# Shaping a minibinder for a lipoyl-binding domain protein

The target, a lipoyl-binding domain-containing protein from Bacillaceae: MIQETHTITSPCKGIIEKVLITEDSYVYEWEKLFFIKTSEGNMEEISVGASGTITSLRIKEGDFVSTESILALLKDDLLITGSD

The starting 93-residue minibinder: SNPVSRAAIREIEVMLQELRPLIAKWRELVRQRGREGEAARRAEAEIRRHFSYLLDLRKEIKEASPGEVPGIVARFKRGYREMRALLLRLIAQ

Predicted complex (target, then binder):
């Protein structure tokens, strides 16, 4: 069964410091999507190991999140070419 | 954004899109050959490092003044050539 939608979740507790994307924007694998400022004061960069379109953005700058809080949904673009 | 930056972004997006099928090809070869392990993990990390650098340069272009854009594009193209060469070597293994 092929999974076309990825749920992007927070790896930590913190405050959303920056949101670098919008709904319906295309993102590349490893693109920085969010910055989360942790309770220890560290800055966590959030990315995902897939590319595609952001179909739902569930948070905004200033929101508190915890581990596994849903940040966004990403639809895998499925336009993977095999060999040239 | 200014017209210089917009034109540059259109050009470099083509290059970013060209790298994606090469990454996919390498990953498929790793899977087909059963070559999981430290070497494959190191190659993946190196690929990620190169691609992330190109994405950072794209951000710089978006924020740059018209006069700065050509220099950043030159850096992008050098990084693109290096990354493409890396991927082709990995695929040829």
């Amino acid at each position: 069964m092929i999974q076309e939608t990825h749920t992007i979740t927070s790896p930590c507790k913190g405050i959303i410091e920056k949101v670098l994307i919008t709904e319906d924007s295309y993102v590349y694998e490893w693109e920085k999507l969010f910055f989360i400022k942790t309770s220890e004061g560290n800055m966590e960069e959030i990315s995902v190991g897939a590319s595609g379109t952001i179909t739902s953005l569930r948070i905004k700058e200033g929101d508190f999140v915890s581990t596994e809080s849903i940040l966004a949904l990403l639809k895998d673009d499925l336009l993977i070419t095999g060999s040239d | 954004s200014n017209p210089v930056s917009r034109a540059a972004i259109r050009e470099i997006e083509v290059m970013l899109q060209e790298l994606r099928p090469l990454i996919a090809k390498w990953r498929e070869l790793v899977r087909q050959r059963g070559r999981e392990g430290e070497a494959a993990r190191r190659a993946e990390a190196e690929i990620r490092r190169h691609f992330s650098y190109l994405l950072d340069l794209r951000k710089e272009i978006k924020e740059a003044s018209p006069g700065e854009v050509p220099g950043i594009v030159a850096r992008f193209k050098r990084g693109y050539r290096e990354m493409r060469a890396l991927l082709l070597r990995l695929i040829a293994q």

The site is mostly loops, where target Y28 and W30 lie among the charged E29, E31, K32 and D77, with Y26 on a strand. Binder helices 1 and 2 face this surface. All structures and effects on binding described here are computed, not measured. Each mutant is made from, and compared with, the incumbent, the best design so far.

## The aromatic loop and its borders

Problem: In helix 2, F51 rests against target Y28 and W30, and L55 against target Y28 and E31. What do F51R and L55S do?

Solution: Predicted affinity decreases sharply, and the starting design stays. The mutant cannot be placed reliably on the target, probably because the polar replacements remove hydrophobic cover for its rings.

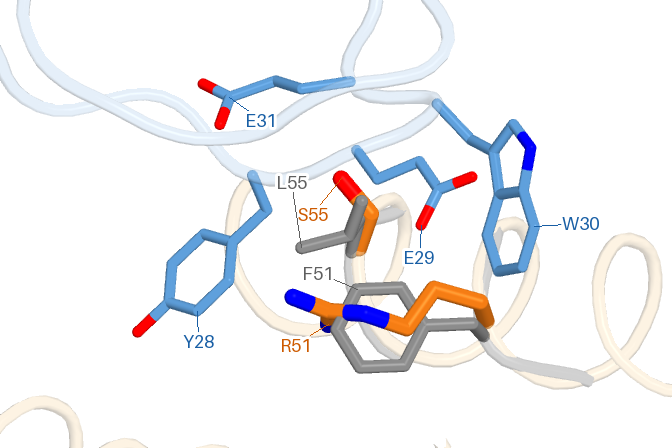
F51R and L55S laid onto the earlier pose, with old side chains gray, new ones orange and target Y28, E29, W30 and E31 blue. The close-ups each come from a single predicted structure, whose polar contacts are dashed; a bond that most other predictions lack is treated as absent in the text.

Problem: E13 in helix 1 lies against target Y28 and hydrogen-bonds to it. How does the shorter E13D fare?

Solution: It is expected to enhance affinity and becomes the incumbent. D13 keeps only the hydrogen bond, while binder Q17 switches its bond from target Y28 to Y26. The shorter acid may let these polar groups fit better.

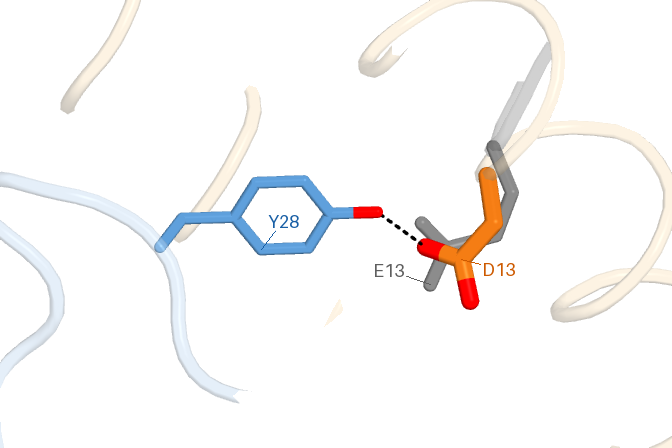
E13D beside target Y28.

Problem: E28 in helix 1 has no lasting target contact, and R48 in helix 2 leans on target W30. What follows from E28T with R48K?

Solution: Predicted binding is improved, and both mutations are carried forward. T28 grazes target T81, and K48 still meets target W30, though binder R27 leaves that ring. Removing an acid near an acidic target may help, but neither mutation is tested alone.

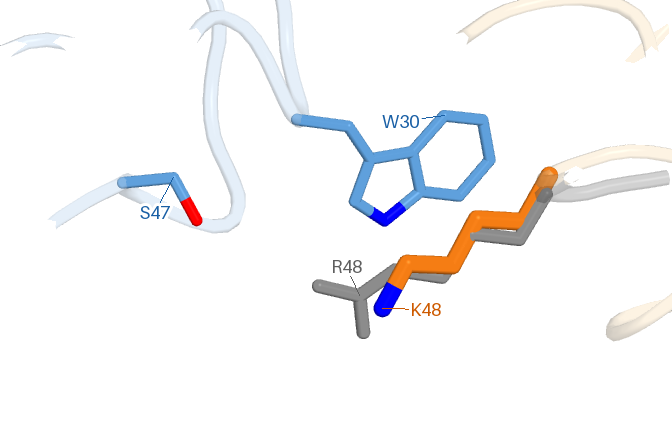
R48K with target W30 and S47.

Problem: P21 in helix 1 brushes target L79, while K59 in helix 2 lacks a regular partner. What about P21V with K59R?

Solution: Predicted affinity increases, making this the incumbent. V21 lightly contacts target L79 and T81, and R59 lies against target L20, despite the nearby positive charge of target K32. A steadier helix without proline and the added packing could each contribute.

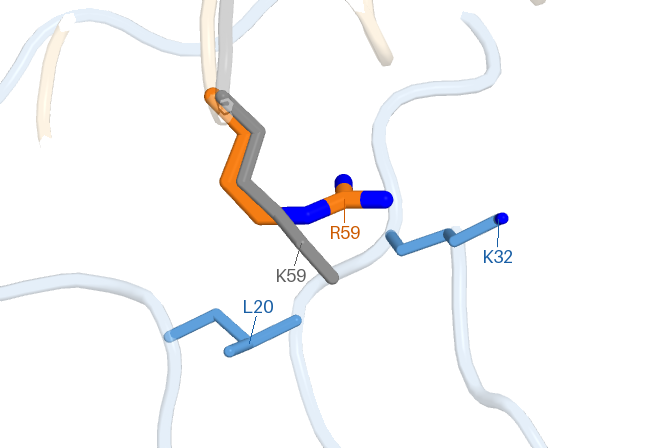
K59R with target L20 and K32.

## The charged flanks and the rim

Problem: R27 in helix 1 forms a salt bridge with target E29. R58 in helix 2 forms one with target E31 and also contacts target Y28. What happens with R27H and R58V?

Solution: The mutant is expected to be a far weaker binder. It adopts a different pose, with H27 against target Y26 and I80 and V58 disengaged. One or both lost charge pairs may help orient the binder.

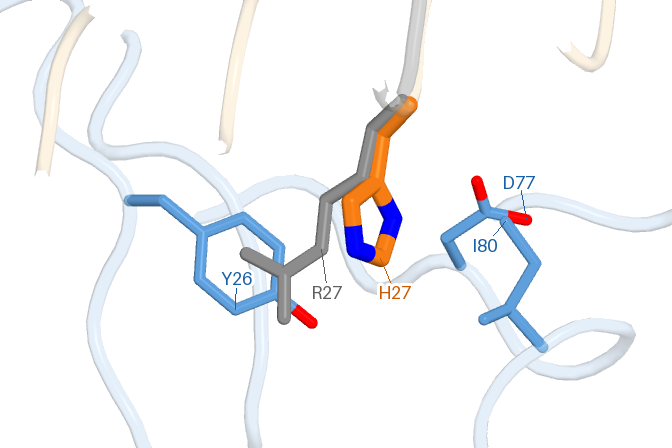
R27H near target Y26, D77 and I80, with the old binder laid onto the new pose.

Problem: I12 in helix 1 makes no consistent target contact, and S52 in helix 2 skims target W30. Do I12V and S52T matter?

Solution: Predicted binding is essentially unchanged, so the incumbent stays. Both conservative replacements keep the old contact pattern, probably explaining the indifference.

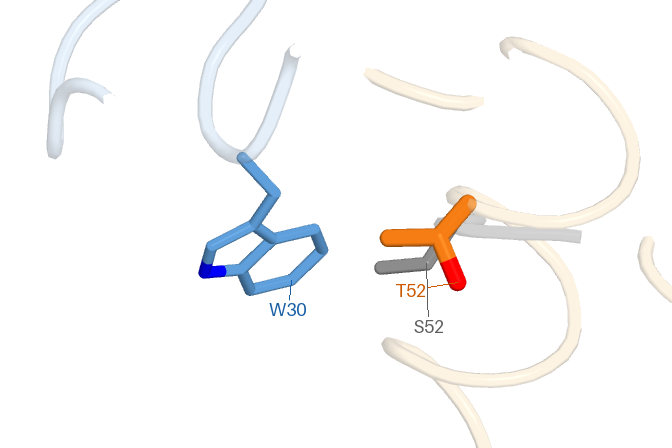
S52T beside target W30.

Problem: In helix 1, Q17 hydrogen-bonds to target Y26, and V21 grazes target L79 and T81. How do Q17K and V21H compare?

Solution: Together they are expected to reduce affinity. K17 only brushes target Y26 and Y28, while H21 reaches target D84. That new contact may not repay the lost hydrogen bond.

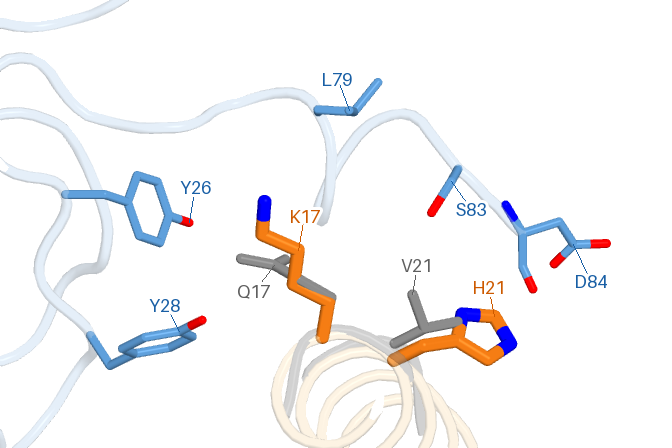
Q17K and V21H with target Y26, Y28, L79, S83 and D84.

Problem: R59 sits against target L20, close to target K32. What does R59H change?

Solution: Predicted affinity stays about level, and R59 is retained. H59 hardly reaches target L20, so reduced charge repulsion may offset reduced packing.

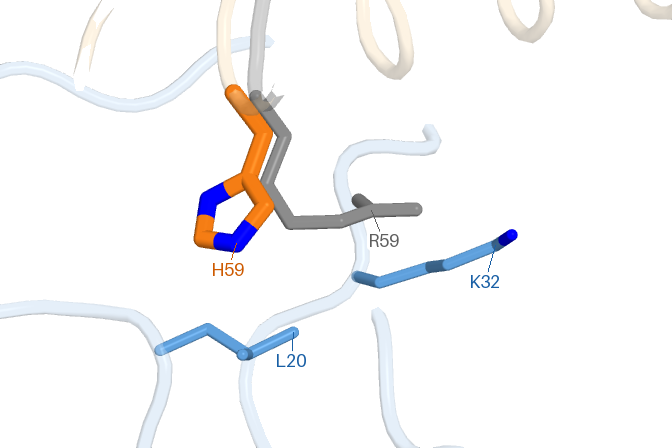
R59H near target L20 and K32.

Problem: K25 in helix 1 just reaches target T81. What if K25R accompanies R59Q, which alters the same contact with target L20?

Solution: No appreciable change in affinity is expected, and neither is kept. R25 has no stable contact, Q59 skims target L20, and binder Q17 gains packing against target Y26. These rim positions appear tolerant.

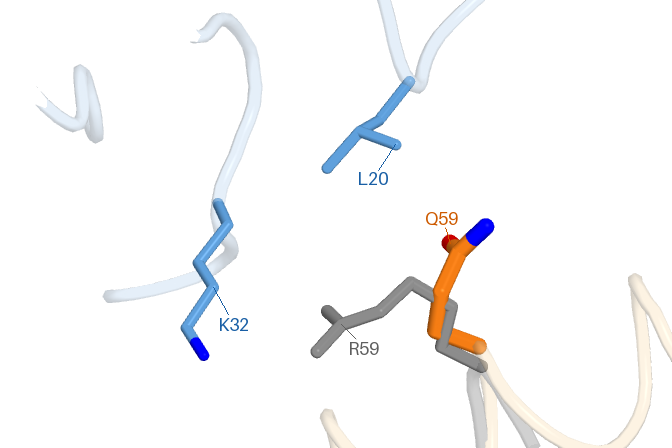
R59Q near target L20 and K32.

## The polar network around the tyrosines

Problem: R20 in helix 1 hydrogen-bonds to target Y26 and S51, lies against Y28 and L79, and pairs with D77. What is the effect of R20Y?

Solution: Predicted binding is greatly reduced. Y20 hydrogen-bonds to target E29 and contacts S51 and L79, but the salt bridge disappears. Target Y28 also loses its bond to binder D13 and its packing with binder R58. A neutral ring apparently cannot sustain arginine's network.

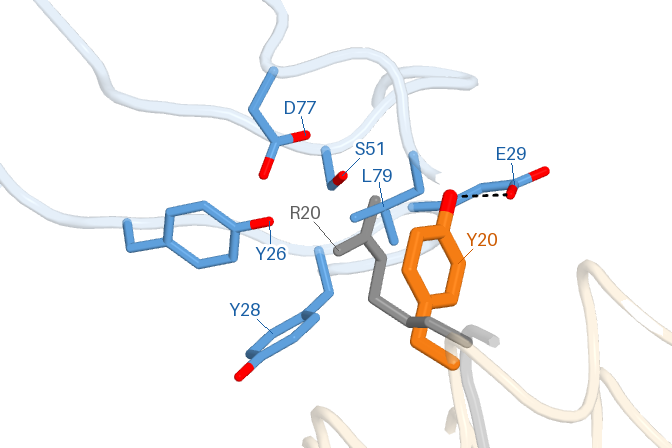
R20Y among target Y26, Y28, E29, S51, D77 and L79.

Problem: D13 hydrogen-bonds to target Y28, and binder T28 brushes target T81. How does the aromatic pair D13F and T28Y perform?

Solution: Predicted affinity decreases steeply. F13 only grazes target Y28, and the new tyrosine finds no steady partner. Binder Q17 loses its bond to target Y26, though R59 gains one to the backbone of target K32. A plausible cause is that phenylalanine cannot replace aspartate's hydrogen bond.

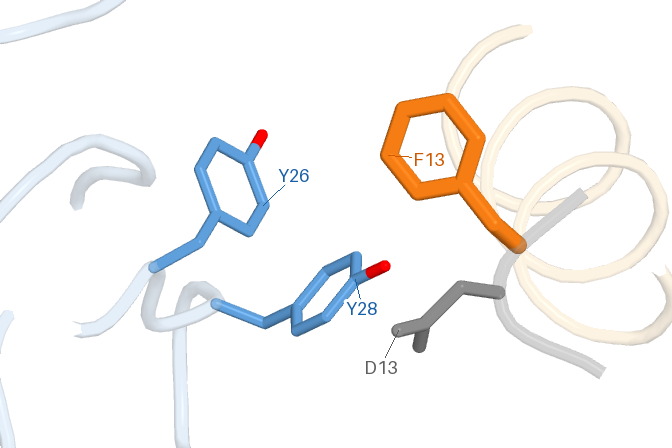
D13F with target Y26 and Y28.

Problem: With D13 bonded to target Y28 and V21 lightly touching target L79 and T81, what do D13M and V21L bring?

Solution: A much weaker binder is expected. M13 scarcely meets target Y28, and L21 disengages. Binder Q17 again loses its bond to target Y26, whose backbone now bonds to binder R58. Though neither mutation is isolated, this too suggests that position 13 needs a polar group.

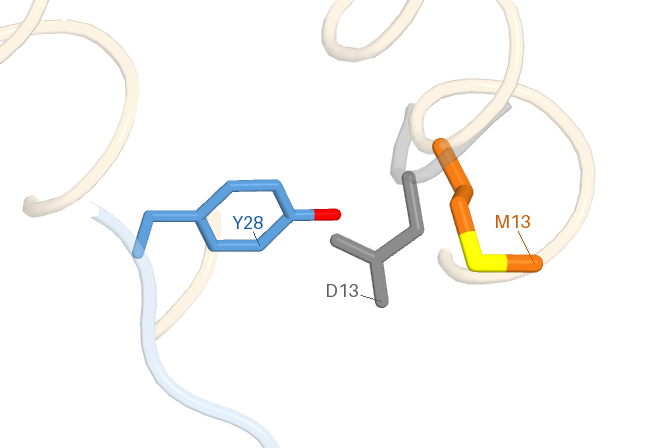
D13M beside target Y28.

Problem: R20 links target Y26, Y28, S51, D77 and L79, while A24, one turn along, skims target L79 and T81. What comes of R20V with A24T?

Solution: Predicted binding is reduced. V20 retains only target Y28, T24 brushes target T81, and binder Q17 loses its bond to target Y26. Valine's lack of reach and charge likely contributes.

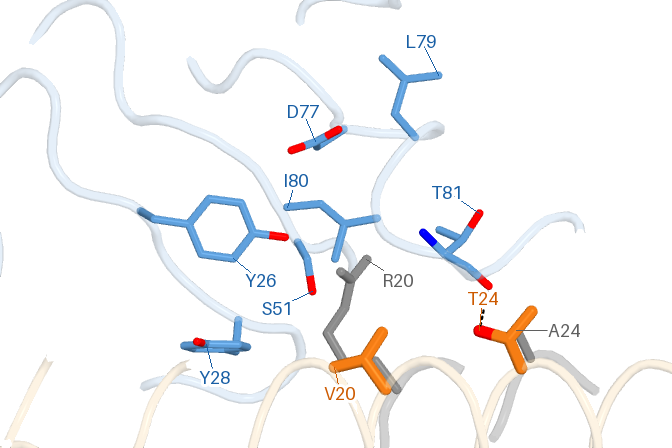
R20V and A24T with target Y26, Y28, S51, D77, L79, I80 and T81.

## Across the two-helix face

Problem: A24 makes glancing contact with target L79 and T81, and K48 rests on target W30. Where do A24L and K48I lead?

Solution: Predicted affinity decreases. L24 settles against target T81, and I48 against target W30, which gains binder I23 but loses binder I47. Binder E44 also moves clear of the like-charged target E29. These contacts do not readily explain the decline.

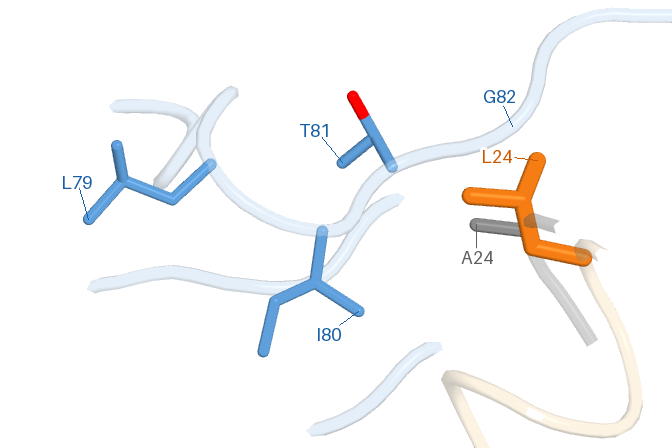
A24L with target L79, I80, T81 and G82.

Problem: In helix 2, D56 pairs with target K32, while R58 pairs with target E31 and leans on Y28. What do D56N and R58H do?

Solution: Predicted binding is about the same, and the incumbent stands. Both salt bridges vanish, leaving N56 grazing target K32 and H58 grazing target Y28. These bridges may add little net benefit, perhaps because water competes for the charges.

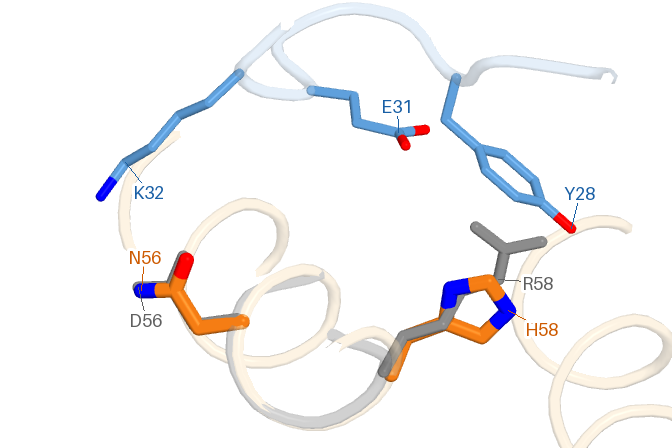
R58H and D56N with target Y28, E31 and K32.

Problem: R27 bridges to target E29, and S52 just reaches target W30. How does R27H fare alongside S52L?

Solution: The pair is expected to reduce affinity greatly. The pose shifts, with H27 bonding to the backbone of target T81 and contacting G82. L52 meets target W30, binder I47 leaves it, and Q17 loses its bond to target Y26. Both mutants containing R27H move, suggesting that R27 anchors the pose, although it never changes alone.

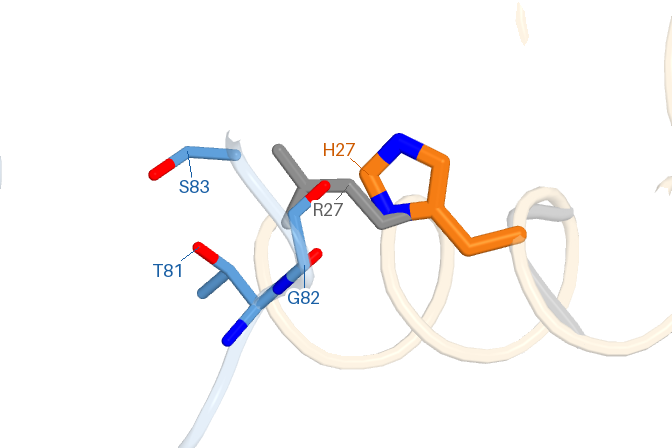
R27H near target T81, G82 and S83, with the old binder laid onto the new pose.

Problem: R20 combines polar bonds to target Y26, S51 and D77 with packing against Y28 and L79. What results from R20L?

Solution: Predicted affinity falls far below the incumbent's. The leucine contacts target Y28 and I80 but makes none of the polar bonds, so hydrophobic contact alone seems insufficient here.

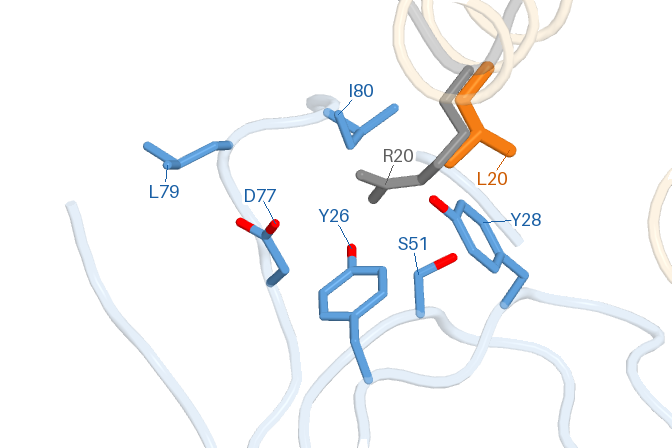
R20L among target Y26, Y28, S51, D77, L79 and I80.

## The whole interface

The best design carries E13D, P21V, E28T, R48K and K59R. Its interface is modelled with confidence, and it is expected to be a far stronger binder than the start.

Its sequence: SNPVSRAAIREIDVMLQELRVLIAKWRTLVRQRGREGEAARRAEAEIKRHFSYLLDLRREIKEASPGEVPGIVARFKRGYREMRALLLRLIAQ

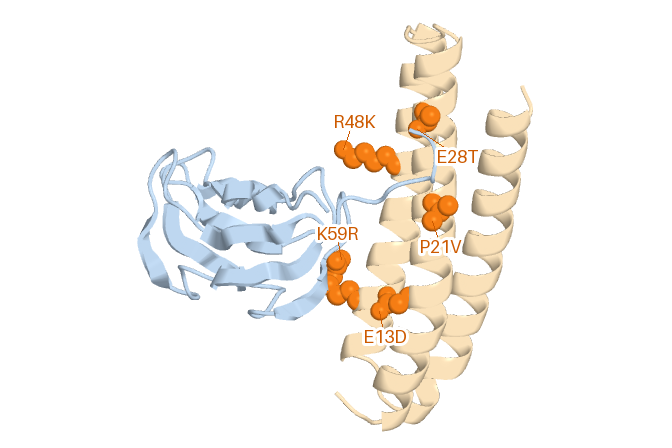
The final complex, with the target pale blue, the binder pale orange and side chains that differ from the start as orange spheres.

On helix 1, the predictions favor specific polar partners: a short acid at 13 for target Y28, glutamine at 17 for target Y26, arginine at 20 for target Y26, S51 and D77, and arginine at 27 for target E29. On helix 2, they favor hydrophobic F51 and L55 over the patch formed by target Y28 and W30. Single mutations support the choices at 13 and 20, while the others rest on paired changes.

Binder positions 12, 25, 52, 56, 58 and 59 tolerate at least some substitutions. The predictions argue against hydrophobic or aromatic replacements at 13 and 20, histidine at 27, and making 51 and 55 polar together.